The target is an ACB domain-containing protein from Ecdysozoa, or possibly one domain of it: MAFEEAADKVKKLKTSPNNDELLELYALYKQGTVGDNNTAKPGMLDMKGKAKWSAWDGKKGTPQAKAKELYIAKVDELVGKYGLQ

The starting binder is a nanobody (VHH) of 124 residues: EVQLVESGGGLVQPGGSLRLSCAASGFSFGGFYNIGWVRRAPGKGEELVARIETLIDLYSYADSVKGRFTISADISKNTAYLQMNSLRVEDTAVYYCARNRIARRLTAGGFDYWGQGTLVTVSS

In silico complex, binder last:
Amino acid sequence: MAFEEAADKVKKLKTSPNNDELLELYALYKQGTVGDNNTAKPGMLDMKGKAKWSAWDGKKGTPQAKAKELYIAKVDELVGKYGLQ
Amino acid sequence: EVQLVESGGGLVQPGGSLRLSCAASGFSFGGFYNIGWVRRAPGKGEELVARIETLIDLYSYADSVKGRFTISADISKNTAYLQMNSLRVEDTAVYYCARNRIARRLTAGGFDYWGQGTLVTVSS
């Protein structure tokens, strides 16, 4: 509920978050739903893929339940910063 | 020069389907943008019906179209799509493809580049 609710709120922010905020959301979401990054690093030409991969890889070792808690907290921060539509 | 060119509009019966296309030039959908479909019906304001945020692939839809419309993008063709299923008379509108950069407002008025629009008419 709270985790899925937070993911829905992200879609309703009045302002699109910046790059770092989006990557943090992505990383915590992946760590919370999948767990540790077990994928190969993308090639040099895939700059967007490398950024996403590196952000997720940086959460390695965070338990899935904790990552979901951190995700919820981050979304609450962004809702306070940007407002909901 | 940034350009967005819509196509695929037309006349369709209620319950039917249409696929709209938005070909972009002057920027890449592989960049850090919000790409949206905004519709304008006679006597009504603008409605953002679908949006994709291209960095982490966030998708959002207006409640009025959720479950019926799907936005997608093909980066290799620099083209976005709106698949419209189970069309209703109230979906009749001019549909515009629009773009803004991330860290911008996601109201219809927050988009900075717009296509010319393509007319969708749903009528029996």

The site on the target comprises a loop from Leu13 to Asn18 and neighboring helical residues, including Val10, Leu22, Leu23, Tyr26, Lys48 and Lys52. The binder meets the helices mainly with its CDR2 loop and the target loop mainly with CDR3, while CDR1 touches both. All structures and effects on binding described here are computed, and none has been measured. Each step edits the running best, which is initially the starting design and is replaced only when a variant ranks above it.

## Step 1: Position 34

The edit p.Asn34Tyr replaces a CDR1 residue that hydrogen-bonds to target Ser16. The variant's predicted grip on the target loosens. It has no reliable pose from which to read new contacts, but a bulky ring probably cannot reproduce the bond made by the short amide.

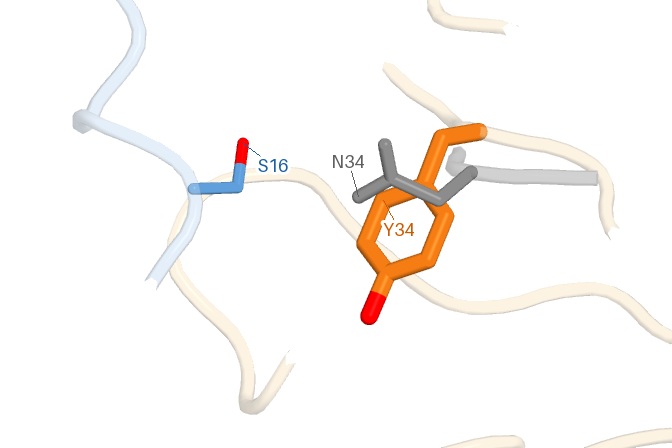
The edit p.Asn34Tyr beside target Ser16, with the old side chain gray, the new one orange and the target blue. The close-ups each come from a single predicted structure, whose polar contacts are dashed; the text counts only contacts that most of the models share.

## Step 2: Position 56

In CDR2, p.Ile56Val shortens a side chain resting against target Leu22 and Tyr26. With this edit, the binder is predicted to hold the target less firmly. Its placement is uncertain, though valine, one carbon smaller, may cover this hydrophobic patch less completely.

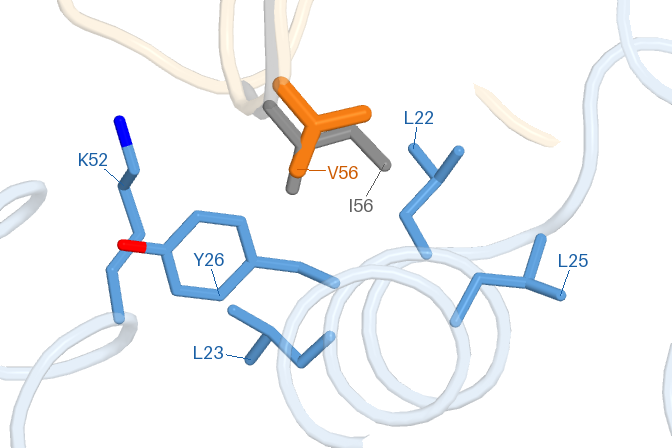
The edit p.Ile56Val with target Leu22, Leu23, Leu25, Tyr26 and Lys52.

## Step 3: Position 104

The edit p.Arg104Tyr changes a CDR3 residue whose backbone hydrogen-bonds to that of target Ser16. In the prediction, the variant falls far below the running best and has no dependable pose. Tyrosine has the same backbone groups, so the original contact alone does not explain the loss.

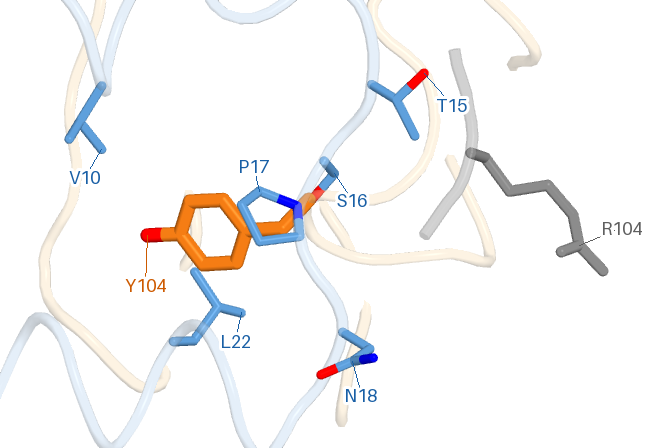
The p.Arg104Tyr variant laid onto the earlier pose, near target Val10, Thr15 to Asn18, and Leu22.

## Step 4: Position 53

The edit p.Glu53Gly removes a CDR2 side chain that lies against target Leu22. It leaves the nanobody a weaker predicted binder. The new contacts are unresolved, but glycine plausibly gives up that packing and makes CDR2 more mobile.

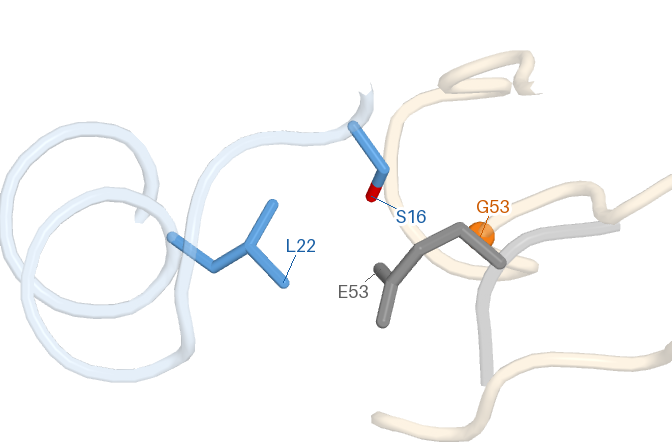
The edit p.Glu53Gly with target Ser16 and Leu22.

## Step 5: Position 56

The edit p.Ile56Leu moves the branch point of the side chain touching target Leu22 and Tyr26. It is expected to lower affinity, and no clear binding geometry emerges. Leucine matches isoleucine in size and valine matches it in branching, so the two results suggest that this position needs both features.

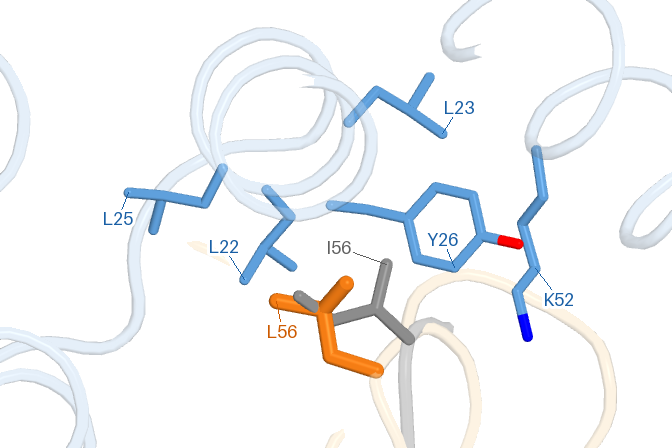
The edit p.Ile56Leu with target Leu22, Leu23, Leu25, Tyr26 and Lys52.

## Step 6: Position 58

The edit p.Leu58Asn puts an amide where CDR2 contacts target Val10. The modelled grip loosens sharply. Although the variant cannot be placed with confidence, a likely reason is that asparagine pays to shed water and finds no hydrogen-bond partner on a valine side chain.

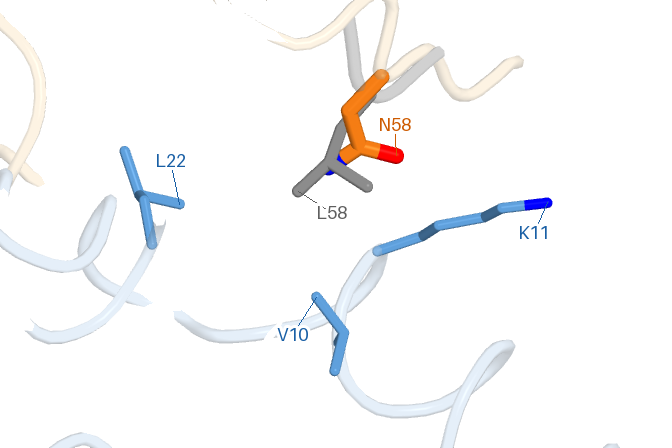
The p.Leu58Asn variant laid onto the earlier pose, near target Val10, Lys11 and Leu22.

## Step 7: Positions 51 and 106

This step combines p.Arg51Trp and p.Leu106Asp. Binder Arg51 only grazes target Lys11, while binder Leu106 lies against target Ser16 and shares a backbone hydrogen bond with target Lys14. With both edits, the binder is predicted to hold less firmly, in no well-defined pose. Either the bulky tryptophan or the new carboxylate could be responsible.

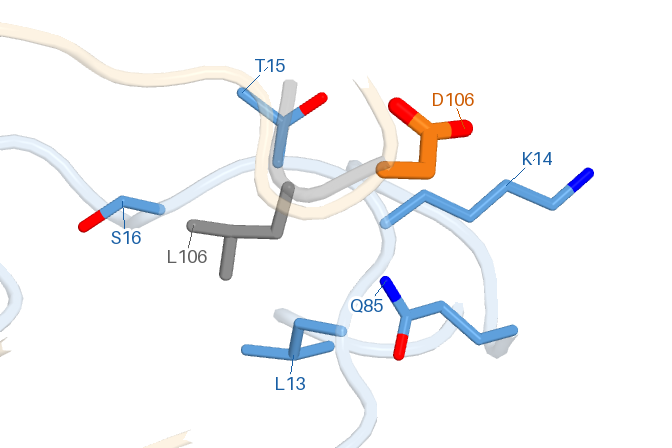
The edit p.Leu106Asp with target Leu13 to Ser16 and Gln85.

## Step 8: Positions 56 and 103

Here p.Ile56Leu, at the contact with target Leu22 and Tyr26, accompanies p.Ala103Gly. Binder Ala103 touches target Asn18 and bonds backbone to backbone with target Ser16. The pair is computed to underperform the running best, and its contacts are uncertain. Since the leucine edit is unfavorable alone, the result says little about the glycine.

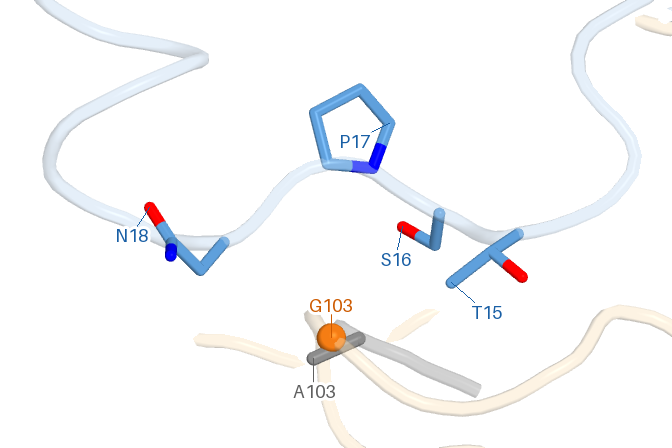
The edit p.Ala103Gly with target Thr15, Ser16, Pro17 and Asn18.

## Step 9: Position 104

The edit p.Arg104Asn places a short, neutral side chain on a residue paired with the backbone of target Ser16. It leaves a weaker binder in the prediction, without a trustworthy pose. As both asparagine and tyrosine fall short, arginine's reach or charge may matter.

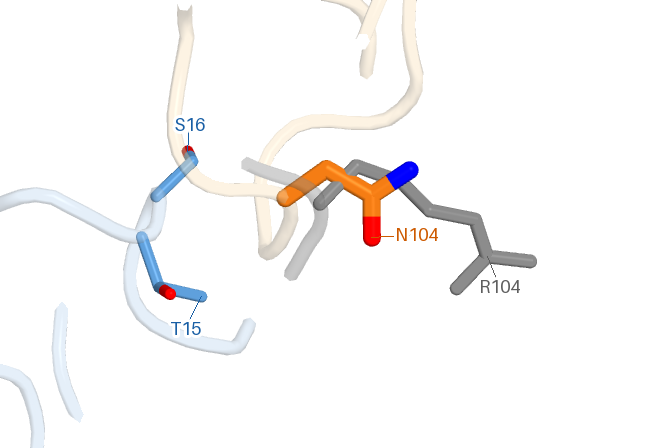
The p.Arg104Asn variant laid onto the earlier pose, near target Thr15 and Ser16.

## Step 10: Positions 57 and 104

The edits p.Asp57Ala and p.Arg104Gln change, respectively, the salt-bridge partner of target Lys52 and a backbone partner of target Ser16. Together they are expected to lower affinity, and the resulting interface is unclear. Alanine cannot form a salt bridge, but other replacements of binder Arg104 are costly alone, so the loss cannot be assigned to either edit.

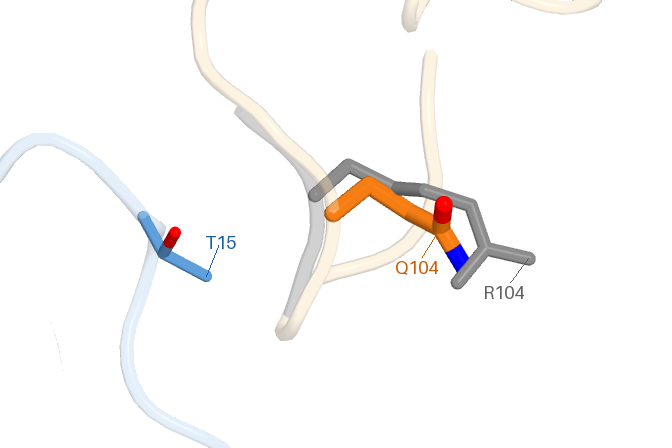
The edit p.Arg104Gln with target Thr15.

## Step 11: Position 102

In CDR3, p.Ile102Leu reshapes a side chain touching target Asn18, Asn19 and Leu22. The predicted grip tightens, and the variant becomes the running best. Leucine keeps the contacts with target Asn19 and Leu22 but not Asn18, so the gain may come from a more comfortable fit.

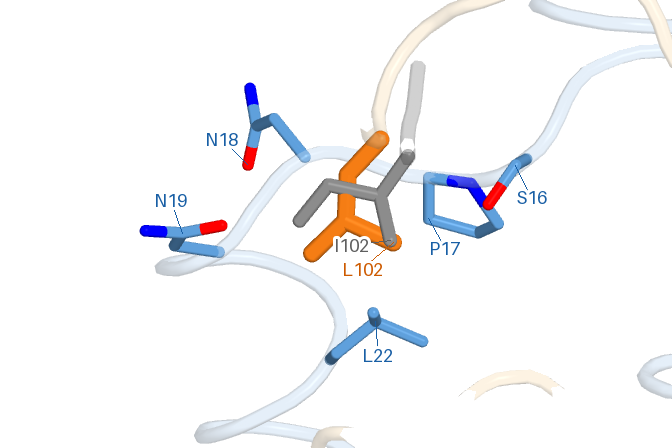
The edit p.Ile102Leu with target Ser16 to Asn19 and Leu22.

## Step 12: Position 55

The edit p.Leu55Glu adds charge to a CDR2 position nestled among target Asn19, Leu22, Leu23 and Lys48. With it, the binder is predicted to hold the target far less firmly. No reliable pose results, but the cost of burying a carboxylate against leucines probably outweighs any attraction to the lysine.

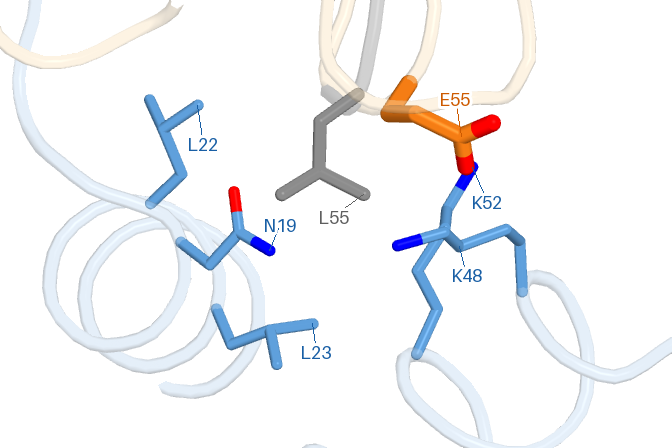
The edit p.Leu55Glu with target Asn19, Leu22, Leu23, Lys48 and Lys52.

## Step 13: Position 53

The edit p.Glu53Lys reverses the charge of a side chain lying on target Leu22. The variant's computed standing is far below the running best, and its contacts cannot be assigned. This lysine-rich site may repel an added positive charge, and the loss with glycine suggests that glutamate also contributes something of its own.

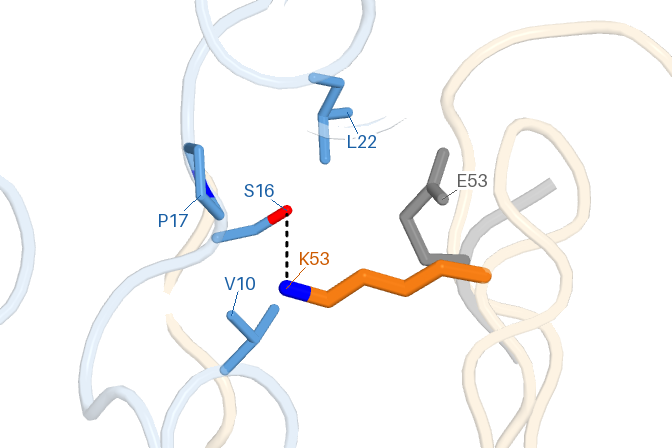
The edit p.Glu53Lys with target Val10, Ser16, Pro17 and Leu22.

## Step 14: Position 103

Now p.Ala103Gly comes alone, removing the methyl group from the residue that touches target Asn18 and bonds to the backbone of target Ser16. It leaves the nanobody a stronger predicted binder and is carried forward. Glycine loses the packing but makes backbone hydrogen bonds with both Ser16 and Pro17 of the target, and the backbone of binder Gly30 gains one to target Lys48. Added flexibility may let CDR3 follow the target loop more closely. The loss in step 8 therefore probably reflects p.Ile56Leu, although binder position 102 also differs between the two steps.

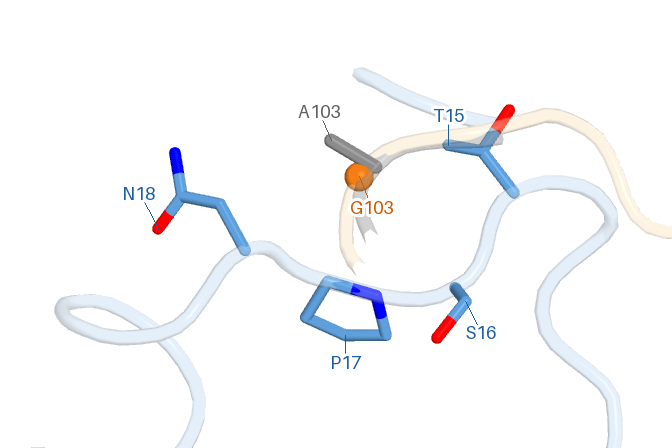
The edit p.Ala103Gly with target Thr15, Ser16, Pro17 and Asn18.

## Step 15: Position 100

The edit p.Asn100Gly removes a CDR3 side chain that only brushes target Ser16. It is expected to raise affinity and joins the running best. Glycine makes no consistent target contact, and the bond from binder Gly30 to target Lys48 disappears. The contacts do not explain this gain, which may arise within the binder's own loop.

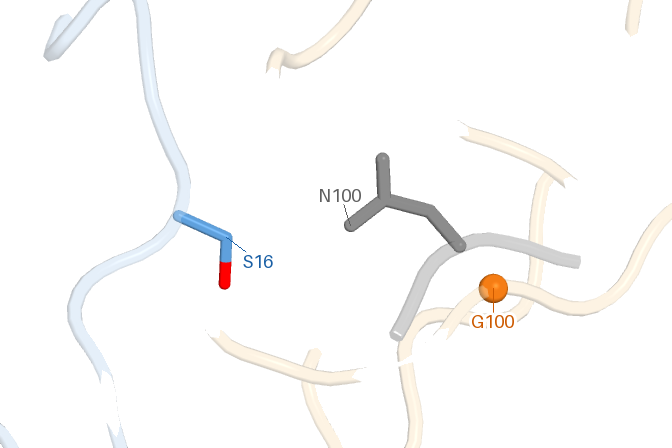
The edit p.Asn100Gly with target Ser16.

## Step 16: Position 30

In CDR1, p.Gly30Val adds a branched side chain to a residue that scarcely reaches target Lys48. The predicted grip loosens greatly. Valine remains just as peripheral, yet binder Leu55, Asp57 and Ser60 lose their respective contacts with target Asn19, Lys52 and Lys11. Glycine may permit a loop shape that helps seat the rest of the interface.

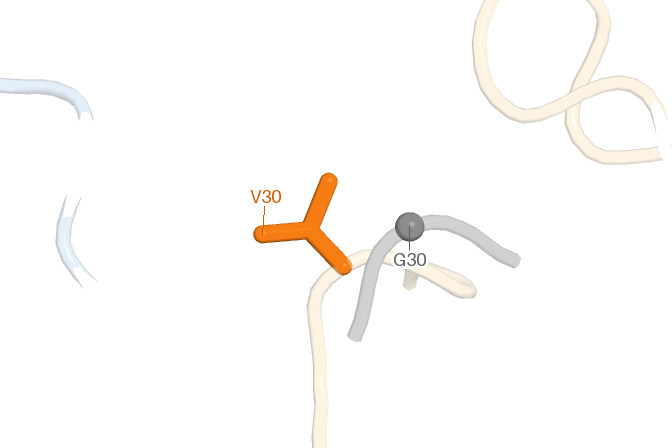
The edit p.Gly30Val, with no target residue close enough to be drawn.

## Step 17: Position 106

The edit p.Leu106Ser shrinks a residue that now rests on target Thr15 and Ser16 and pairs with the backbone of target Lys14. With serine, the binder is predicted to hold far less firmly, and its pose is uncertain. Leucine's nonpolar bulk may support and shield the backbone pairing, a reading also consistent with the aspartate variant in step 7.

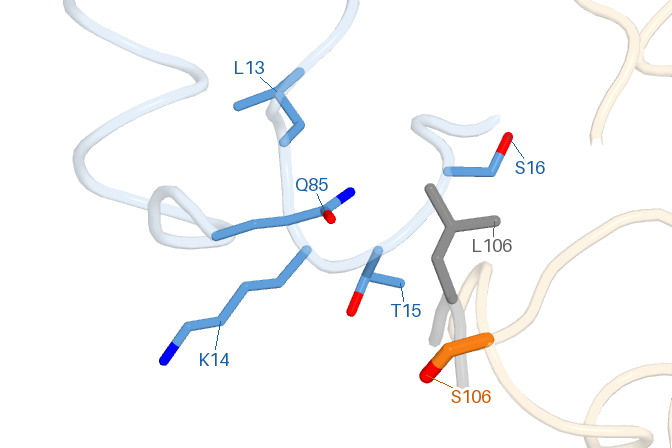
The edit p.Leu106Ser with target Leu13 to Ser16 and Gln85.

## Step 18: Positions 32 and 59

The edits p.Phe32Ile and p.Tyr59Thr replace two aromatic residues, the first lying against target Lys48 and the second skimming target Lys11. The pair is computed to outperform the running best, and both edits are kept.

Each new residue retains its predecessor's contact. The backbones of binder Phe29 and Gly31 gain hydrogen bonds to target Lys48, and binder Ile56 reaches target Lys52. Meanwhile, binder Asp57 loses its salt bridge, Ser60 its packing against target Lys11, and Gly103 its bond to target Pro17. A closer fit of CDR1 around target Lys48 may outweigh these losses, but neither edit can be credited alone.

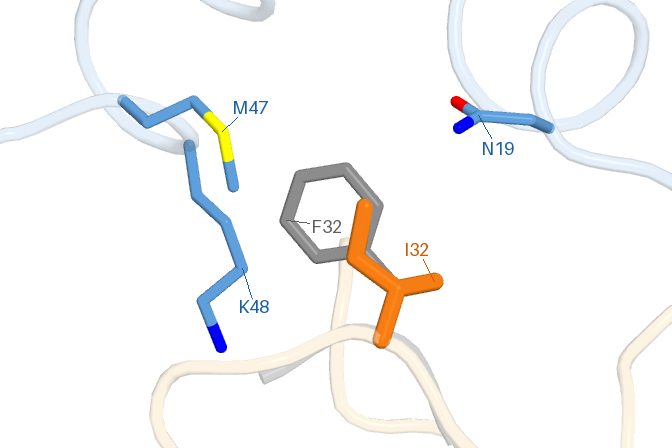
The edit p.Phe32Ile with target Asn19, Met47 and Lys48.

## Step 19: Position 54

The edit p.Thr54Asn changes a CDR2 residue whose backbone hydrogen-bonds to target Lys48. It leaves a far weaker predicted binder. That bond survives and binder Ser60 regains target Lys11, but binder Phe29, Gly31 and Ile32 all lose target Lys48. Threonine may therefore help position CDR1 around this lysine.

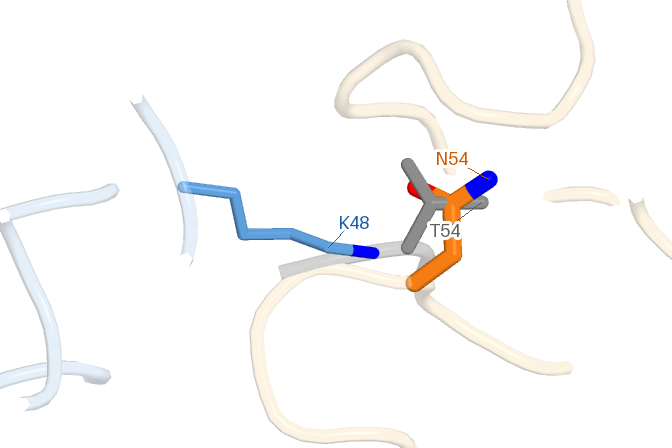
The edit p.Thr54Asn with target Lys48.

## What the target favors

The best design is the variant from step 18, which carries p.Phe32Ile, p.Tyr59Thr, p.Asn100Gly, p.Ile102Leu and p.Ala103Gly. It ranks far above the start in predicted binding, and its interface is modelled with confidence.

Its sequence is: EVQLVESGGGLVQPGGSLRLSCAASGFSFGGIYNIGWVRRAPGKGEELVARIETLIDLTSYADSVKGRFTISADISKNTAYLQMNSLRVEDTAVYYCARGRLGRRLTAGGFDYWGQGTLVTVSS

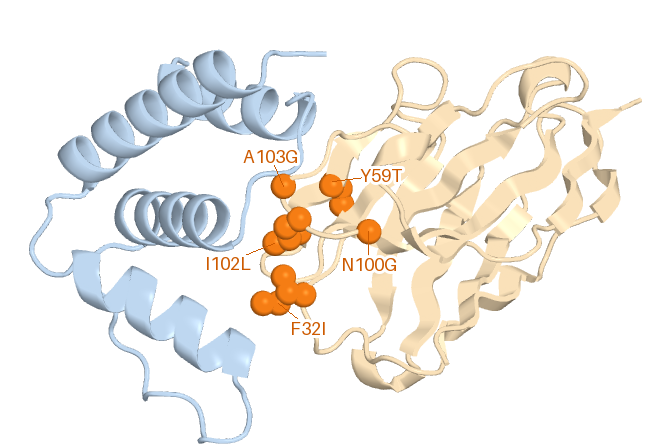
The whole final complex, with the target pale blue, the binder pale orange and side chains that differ from the start as orange spheres.

Against the target's helices, the predictions favor closely fitted aliphatic side chains. Binder Leu55, Ile56 and Leu102 gather around target Leu22, joined by binder Glu53, while binder Leu58 covers target Val10. Shape matters, since the predictions prefer isoleucine to leucine at position 56 and the reverse at 102.

Along the target loop, they favor backbone pairing through binder Gly103, Arg104 and Leu106, with a hydrogen bond from Asn34 and glycine at position 100. Around target Lys48, they favor backbone hydrogen bonds from binder Phe29, Gly31 and Thr54, with Ile32 packed alongside. The salt bridge to target Lys52 appears dispensable in this arrangement.

The edits to avoid most, by these predictions, are polar or charged replacements for binder Leu55, Leu58 and Leu106, a charge reversal at 53, tyrosine at 104, valine at 30 and asparagine at 54. The last three suggest that a side chain can matter even when its residue meets the target only through the backbone, or hardly at all.